Target, a polyketide cyclase / dehydrase and lipid transport protein from Actinomycetes: MPQVDVVDETFVVAPPGAVAAVFADPAAWRGFWPDLRPKVYADRGDEGMRWTVTGALTGTMEVWLEPVLDGTLLHYFLRADLPGSPSPRRLHREKTRRQLAAKALAFRLKTILEDGRAPGCAP

Starting nanobody, numbered sequentially along its chain: EVQLVESGGGLVQAGESLRLSCAASGSISSLGSSGWYRQPPGKQREGVAAILLSGKALYAESVKGRFAISKANAKNTVYLQMNSLRPEDTAVYYCKVFANYEFYWGQGTQVTVSS

Predicted structure:
């Protein structure tokens, strides 16, 4: 069982391909996860992306893209461990930090993708 | 393994109501987002409603104000209340849930709305 097990869901009013394109750009990963080093182990195109991660945590990270109604439901997973033998307090802080980071990522995606797709406008 | 069972479908008159249920059973460690889809005769399957992990509900425009999605987490069950039914709502209705880090589909339940 991973020490850090984060699950987050966010609905973005954009097609799955547009969401996938954001995650397919390695230049964006440093901004999203500045203390992690993601390495792709499965590129699923419009269905999402799966990484191994190293750096501040070691484990896996995934996004799954589900077309839902007029947009995409983003499912985010981080399943990773802190180095060494972290105290329960350190572990709790890390879980909280990564949950907040997942919400911040979701907000950033909405800003990038929804602001450029006003109602009635072509992409 | 997770199994989904839809119930509550049937034949009704236009203007009547039905309540669909989708009960998830089996080895469930977590129940995530859930949704209802429908496939009208001779048409592609389309989304109807979704309820997110947060409890936020989303609806297709064609059903807003008439349908309401809800869930009972203690029962691992998602519901679709369908009011003011129209013949155009005739379809096989499917639930889709995210559980155990996988997506699962139900077998479907027929809803037929006669004029």
């Amino acid at each position: 069982m991973p020490q850090v097990d984060v699950v987050d869901e966010t609905f973005v009013v954009a097609p799955p391909g547009a969401v996938a394109a954001v995650f397919a750009d390695p230049a964006a990963w440093r901004g999203f996860w500045p203390d992690l080093r993601p390495k792709v182990y499965a590129d699923r195109g419009d269905e999402g992306m799966r990484w191994t991660v190293t750096g501040a945590l070691t484990g896996t990270m995934e996004v799954w893209l589900e077309p839902v109604l007029d947009g995409t439901l983003l499912h985010y997973f981080l399943r990773a461990d802190l180095p060494g033998s972290p105290s329960p307090r350190r572990l709790h802080r890390e879980k909280t930090r990564r949950q907040l980071a997942a919400k911040a990522l979701a907000f950033r995606l909405k800003t990038i993708l929804e602001d450029g797709r006003a109602p009635g406008c072509a992409p | 393994e997770v199994q989904l069972v839809e119930s509550g479908g049937g034949l009704v008159q236009a203007g009547e109501s039905l309540r669909l249920s989708c009960a998830a059973s089996g080895s469930i460690s977590s129940l995530g987002s859930s949704g209802w889809y429908r496939q009208p005769p001779g048409k592609q399957r389309e989304g109807v409603a979704a309820i997110l992990l947060s409890g936020k509900a989303l609806y297709a425009e064609s059903v807003k104000g008439r349908f309401a999605i809800s869930k009972a987490n203690a029962k691992n069950t998602v519901y679709l209340q369908m009011n003011s039914l129209r013949p155009e709502d005739t379809a096989v209705y499917y639930c889709k849930v995210f559980a155990n880090y996988e997506f699962y589909w139900g077998q479907g339940t027929q809803v037929t709305v006669s004029s």

All structures and effects on binding were computed, not measured.

## Candidate 1: Y101F+F103D

Both mutations fell in the binder's CDR3, where Y101 lay against target F77, and F103 against target W64, E66 and H75. Predicted affinity fell, and the starting design remained the reference. The candidate could not be placed reliably on the target. Putting aspartate near the acidic E66 probably cost more than removing a hydroxyl at 101, although the two were not separated.

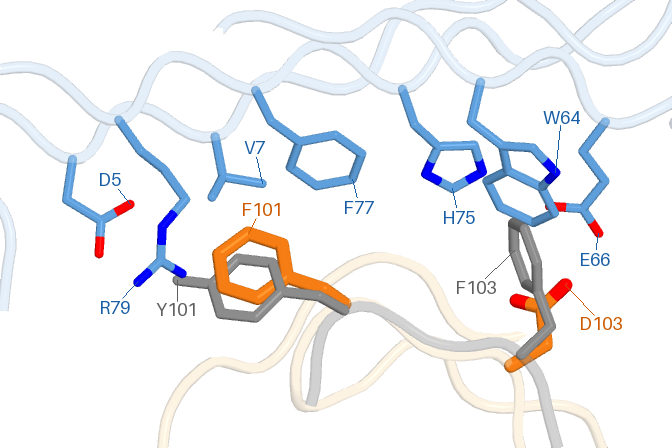
Y101F+F103D, with old side chains in gray, new ones in orange, and target residues including W64, E66, H75 and F77 in blue. The close-ups each come from a single predicted structure, whose polar contacts are dashed; only those that persist from model to model count as bonds in the text.

## Candidate 2: L53R

In CDR2, L53 rested against target E9 and made a backbone hydrogen bond to it. The arginine variant was expected to be a stronger binder and became the reference. Its model retained the hydrogen bond but showed no new contact to explain the gain. A positive charge beside the acidic E9 was a plausible cause.

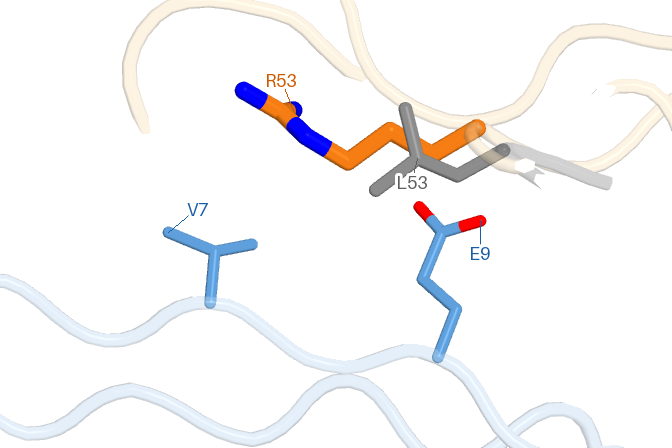
L53R beside target V7 and E9.

## Candidate 3: S30D+L58Y

S30 in CDR1 had no consistent contact with the target, while L58 in CDR2 leaned on target F11. The pair brought a predicted gain, and both mutations were carried forward. D30 remained unengaged, and Y58 kept the contact with F11. Packing between two aromatic rings may have helped, but neither mutation could be credited alone.

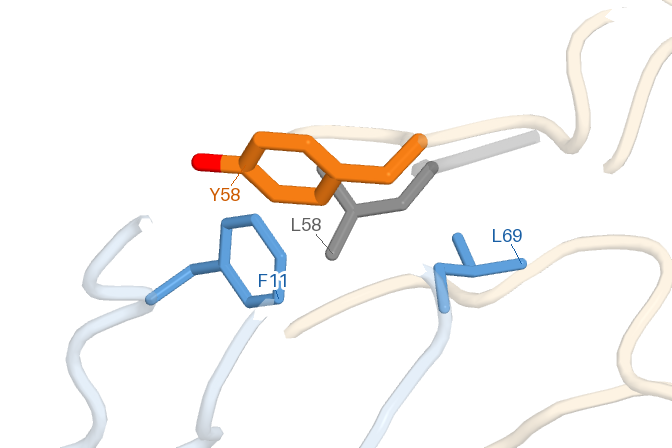
L58Y with target F11 and L69.

## Candidate 4: Y58L+F98Y

This candidate restored leucine opposite target F11 and added a hydroxyl to CDR3 residue F98, which sat against target W64, H75 and F77. It ranked far lower than the reference and yielded no dependable model of the complex. Since earlier designs had accommodated L58, suspicion fell mainly on F98Y, whose hydroxyl may have fitted poorly among the target's rings.

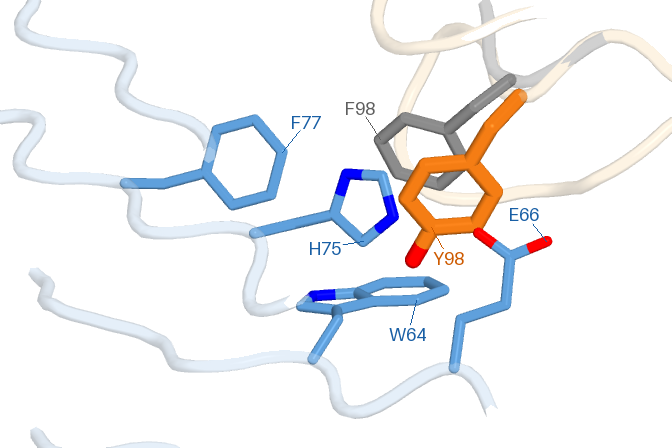
F98Y laid onto the earlier design's pose, with target W64, E66, H75 and F77.

## Candidate 5: F103G

A single mutation removed the binder's F103 side chain, which covered target W64 and E66. The predicted loss was large. G103 only grazed W64, and binder Y101 lost its hydrogen bond to target R79. The ring apparently supplied important packing, and glycine may also have loosened CDR3.

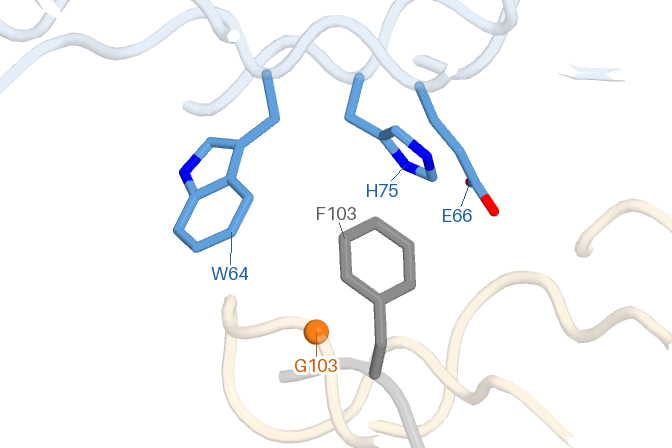
F103G near target W64, E66 and H75.

## Candidate 6: G32R+F103N

Arginine replaced G32 in CDR1, which only brushed target E9, and asparagine replaced binder F103 over target W64 and E66. Predicted affinity fell sharply.

R32 packed against target V7 and E9 and formed a salt bridge with E9, but binder S33 and R53 lost their backbone hydrogen bonds to that glutamate. R53 also lost a salt bridge that it made with E9 in the reference. N103 scarcely reached E66. New hydrogen bonds from binder S33 to target E66 and from binder Y37 to the backbone of target P67 did not compensate. Competition for E9 and loss of the ring could both have contributed.

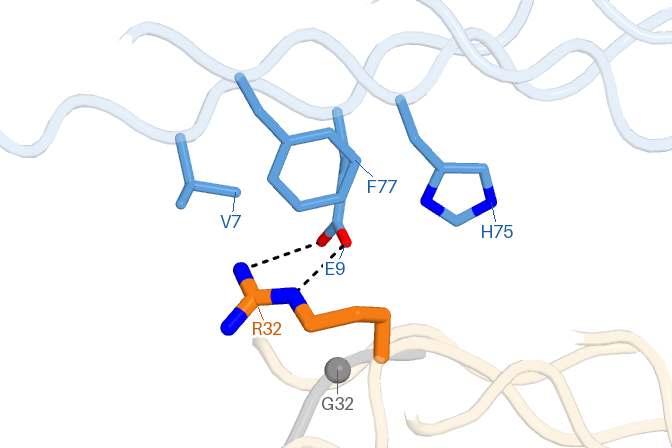
G32R with target V7, E9, H75 and F77.

## Candidate 7: S33T+F98N

CDR1 residue S33 made a backbone hydrogen bond to target E9, and binder F98 contacted target W64, H75 and F77. With both mutated, the nanobody was expected to be a much weaker binder. Neither new residue made more than glancing contacts, and the pose shifted, bringing binder Y37 and A50 against target L69. Binder R53, K96 and Y101 lost interactions with target E9, E66 and F77, respectively. One or both of the original residues probably held the nanobody in register.

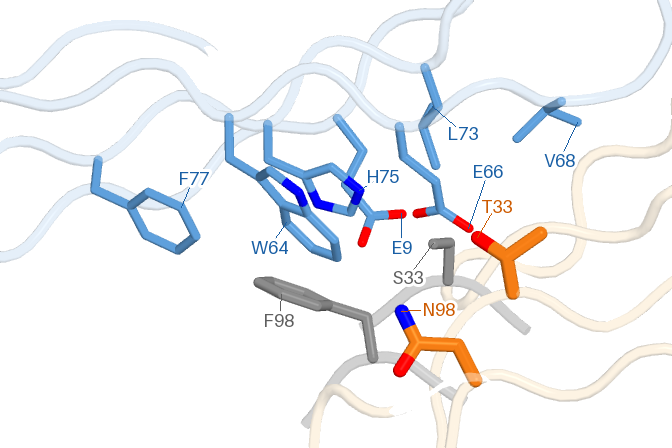
S33T+F98N among target residues including E9, W64, E66, V68 and L73.

## Candidate 8: L52N+Y59D

Two CDR2 residues became more polar: L52, which packed against target L73, and Y59, which skimmed target L69. The result was a large predicted loss, with no trustworthy placement of the binder. Breaking the hydrophobic contact between the leucines was a likely cause, though the new charge at 59 may have added to it.

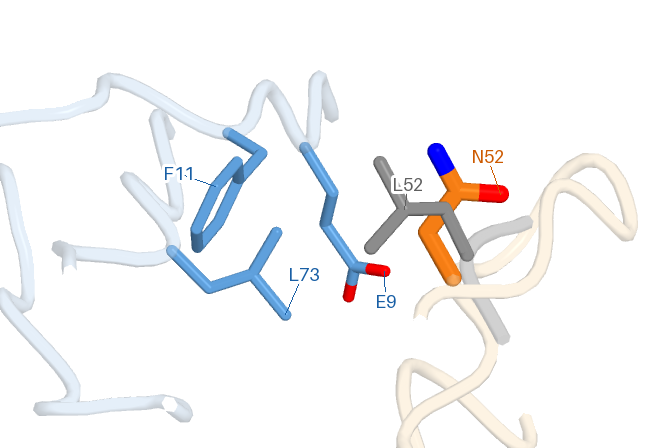
L52N near target E9, F11 and L73.

## Candidate 9: Y59F

Binder Y59, in marginal contact with target L69, lost only its hydroxyl. Predicted affinity was essentially unchanged, and the reference kept tyrosine. F59 touched L69 just as lightly, suggesting that the hydroxyl contributed little.

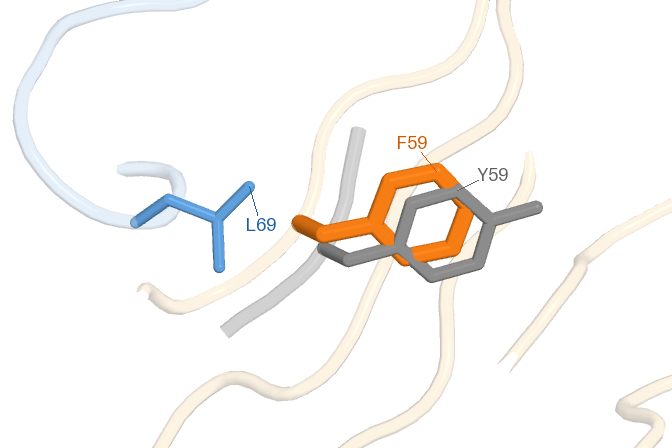
Y59F beside target L69.

## Candidate 10: S33H+F103G

Histidine replaced binder S33, a hydrogen-bond partner of target E9, while glycine again removed the F103 ring from target W64 and E66. The candidate ranked far lower, and its binding mode was unresolved. F103G alone had already caused a large predicted loss, so the effect of the bulkier residue at 33 could not be judged.

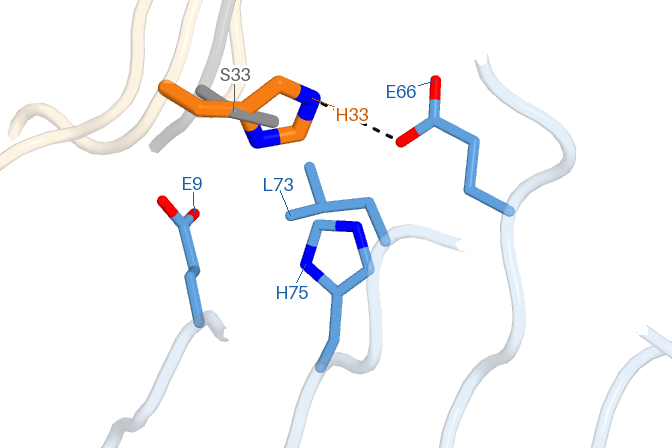
S33H with target E9, E66, L73 and H75.

## Candidate 11: S33R+R53Y

Both binder residues made backbone hydrogen bonds to target E9, and R53 added a salt bridge to it and packing against target V7 and E9. Predicted affinity fell steeply. No reliable pose emerged to show why. Tyrosine could not preserve the salt bridge, and arginine may have been too large for the space around position 33.

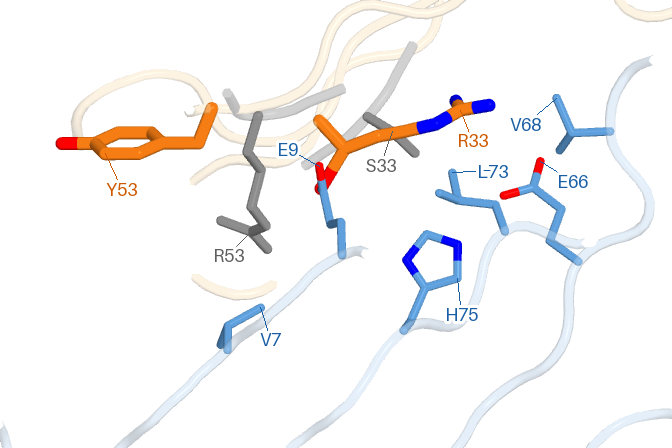
S33R+R53Y with target residues including V7, E9, E66 and L73.

## Candidate 12: R53I+Y59W

In CDR2, isoleucine replaced R53, which contacted target V7 and paired with target E9, and tryptophan replaced Y59 at the fringe of target L69. A large predicted loss followed. I53 kept the backbone hydrogen bond and packing with E9 but lacked the salt bridge and the V7 contact, while W59 stayed peripheral. This fitted the earlier preference for arginine over leucine, although a cost from tryptophan was not excluded.

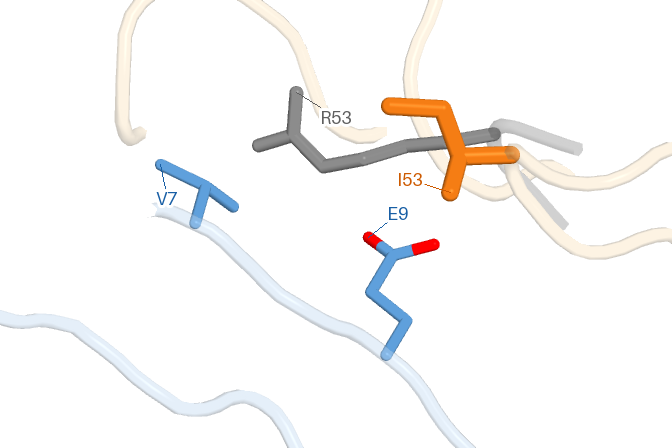
R53I beside target V7 and E9.

## Candidate 13: R53Y+F98H

These mutations altered binder R53, next to target V7 and E9, and binder F98, next to target W64, H75 and F77. The candidate was expected to be a far weaker binder, and its position on the target was uncertain. Losing the charge at 53, introducing a smaller and more polar ring at 98, or both could have been responsible.

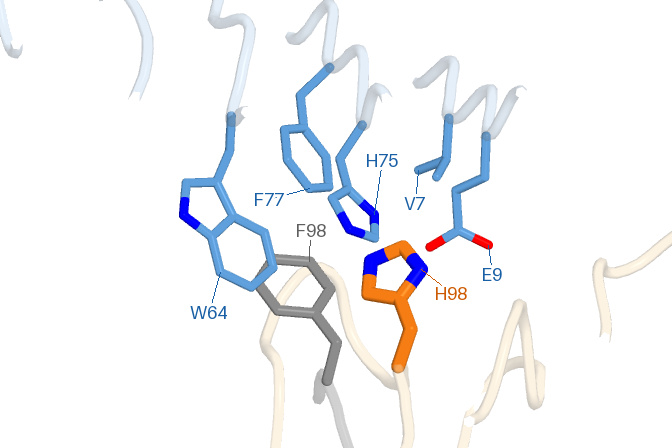
F98H with target residues including W64, H75 and F77.

## Candidate 14: S54N+Y101R

S54 in CDR2 made no lasting target contact, whereas Y101 in CDR3 lay on target F77 and hydrogen-bonded to target R79. Predicted affinity rose sharply, and the double mutant became the reference.

N54 remained unengaged. R101 kept the F77 contact, added packing against target E62 and W64, and formed a salt bridge with E62, despite lying near the positive R79. Arginine can lie along aromatic rings while its tip pairs with a carboxylate, which made Y101R the likelier source of the gain, though it was not tested alone.

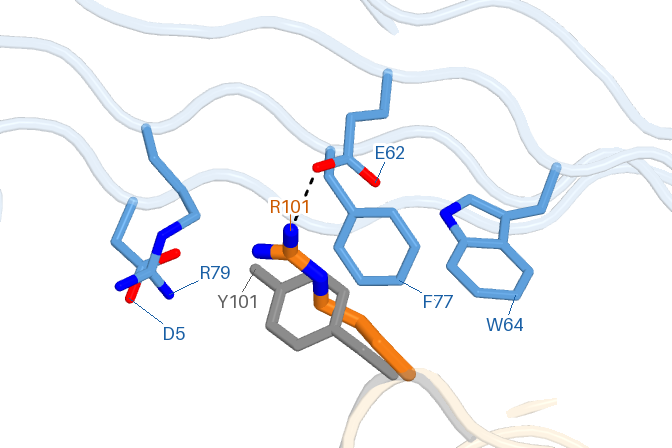
Y101R with target D5, E62, W64, F77 and R79.

## Candidate 15: A50G

This mutation deleted the methyl group of CDR2 residue A50, which lightly touched target V68 and L69. It ranked far lower than the new reference. G50 had no stable target contact, and packing was lost between binder L52 and target E9 and between binder R101 and target W64. The slight direct contacts of A50 hardly explained so large an effect, so alanine may have supported the shape of the binding surface.

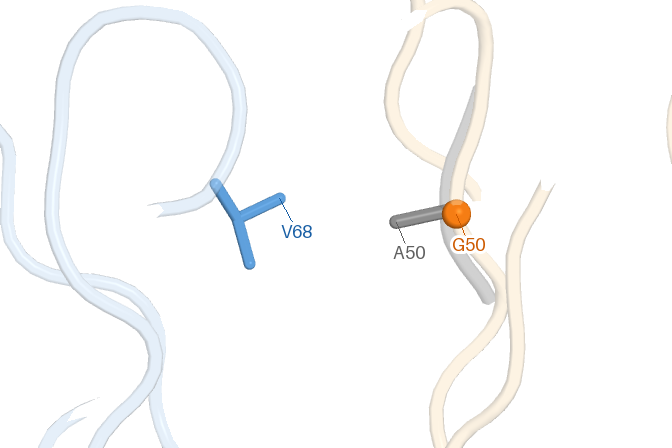
A50G beside target V68.

## Candidate 16: F98N

Binder F98, seated against target W64, H75 and F77, was changed to asparagine, this time alone. Predicted affinity fell by a wide margin. N98 retained W64 and gained a hydrogen bond to target E66, but no longer packed against H75 or F77. Binder S33 gained a hydrogen bond to target E9, while binder R101 left W64 and switched its salt bridge from target E62 to D5. The new polar contacts seemed unable to replace the packing of the phenyl ring.

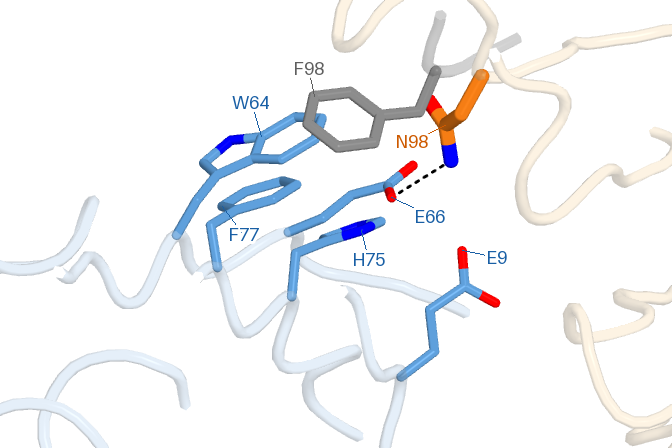
F98N with target E9, W64, E66, H75 and F77.

## Candidate 17: Y59L+F103P

Leucine replaced binder Y59, which just reached target L69, and proline replaced binder F103 on target W64 and E66. The outcome was a predicted loss. L59 remained marginal, and P103 packed against W64 only. Binder F98 exchanged target F77 for E66, and binder L52 and R101 lost packing with target E9 and W64, respectively. Proline probably replaced the aromatic ring only in part, although Y59L may have shared the cost.

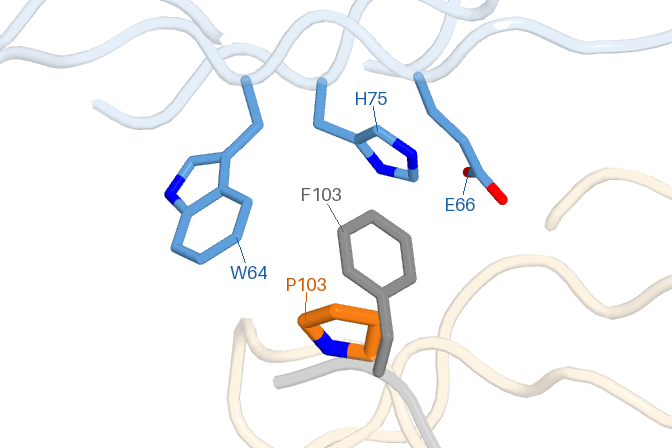
F103P near target W64, E66 and H75.

## Final design and target preferences

Candidate 14 was the best design overall. It carried S30D+L53R+S54N+L58Y+Y101R, had a confidently modelled interface, and was expected to be a much stronger binder than the starting nanobody.

Final sequence: EVQLVESGGGLVQAGESLRLSCAASGSISDLGSSGWYRQPPGKQREGVAAILRNGKAYYAESVKGRFAISKANAKNTVYLQMNSLRPEDTAVYYCKVFANREFYWGQGTQVTVSS

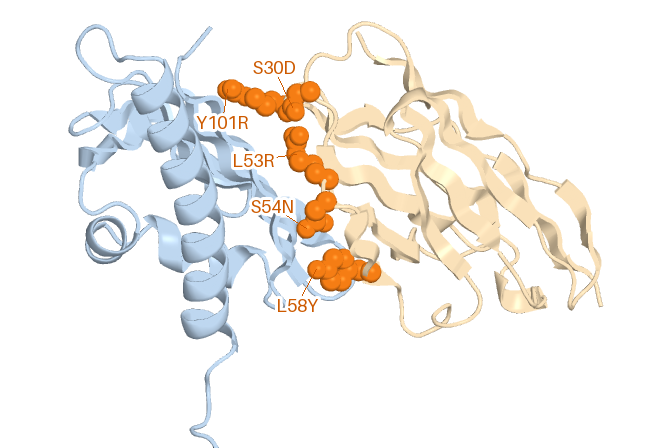
The whole final complex, with the target in pale blue, the binder in pale orange, and side chains that differ from the start as orange spheres.

The predictions favored a binder that laid hydrophobic side chains across the target's strands and met its glutamates with positive charges. Binder F98 covered target W64, H75 and F77, and binder F103 covered target W64 and E66. Every candidate that replaced either phenylalanine ranked lower. In CDR2, the preferred design placed L52 against target L73 and Y58 against target F11, although these positions were varied only in pairs.

Three salt bridges accompanied this packing, from binder R53, K96 and R101 to target E9, E66 and E62, respectively. Arginine was supported at 53 by a single mutation and at 101 by a double one, while K96 was never varied. The predictions also favored retaining A50 and the small S33, with its backbone hydrogen bond to target E9, whereas binder position 59 accepted tyrosine or phenylalanine.

On the binder, the predictions argued against glycine at 50 or 103, smaller or more polar residues at 98 and 103, and loss of the charge at 53. More tentatively, because these changes came only in pairs, they disfavored a polar residue at 52 and added bulk at 32 or 33.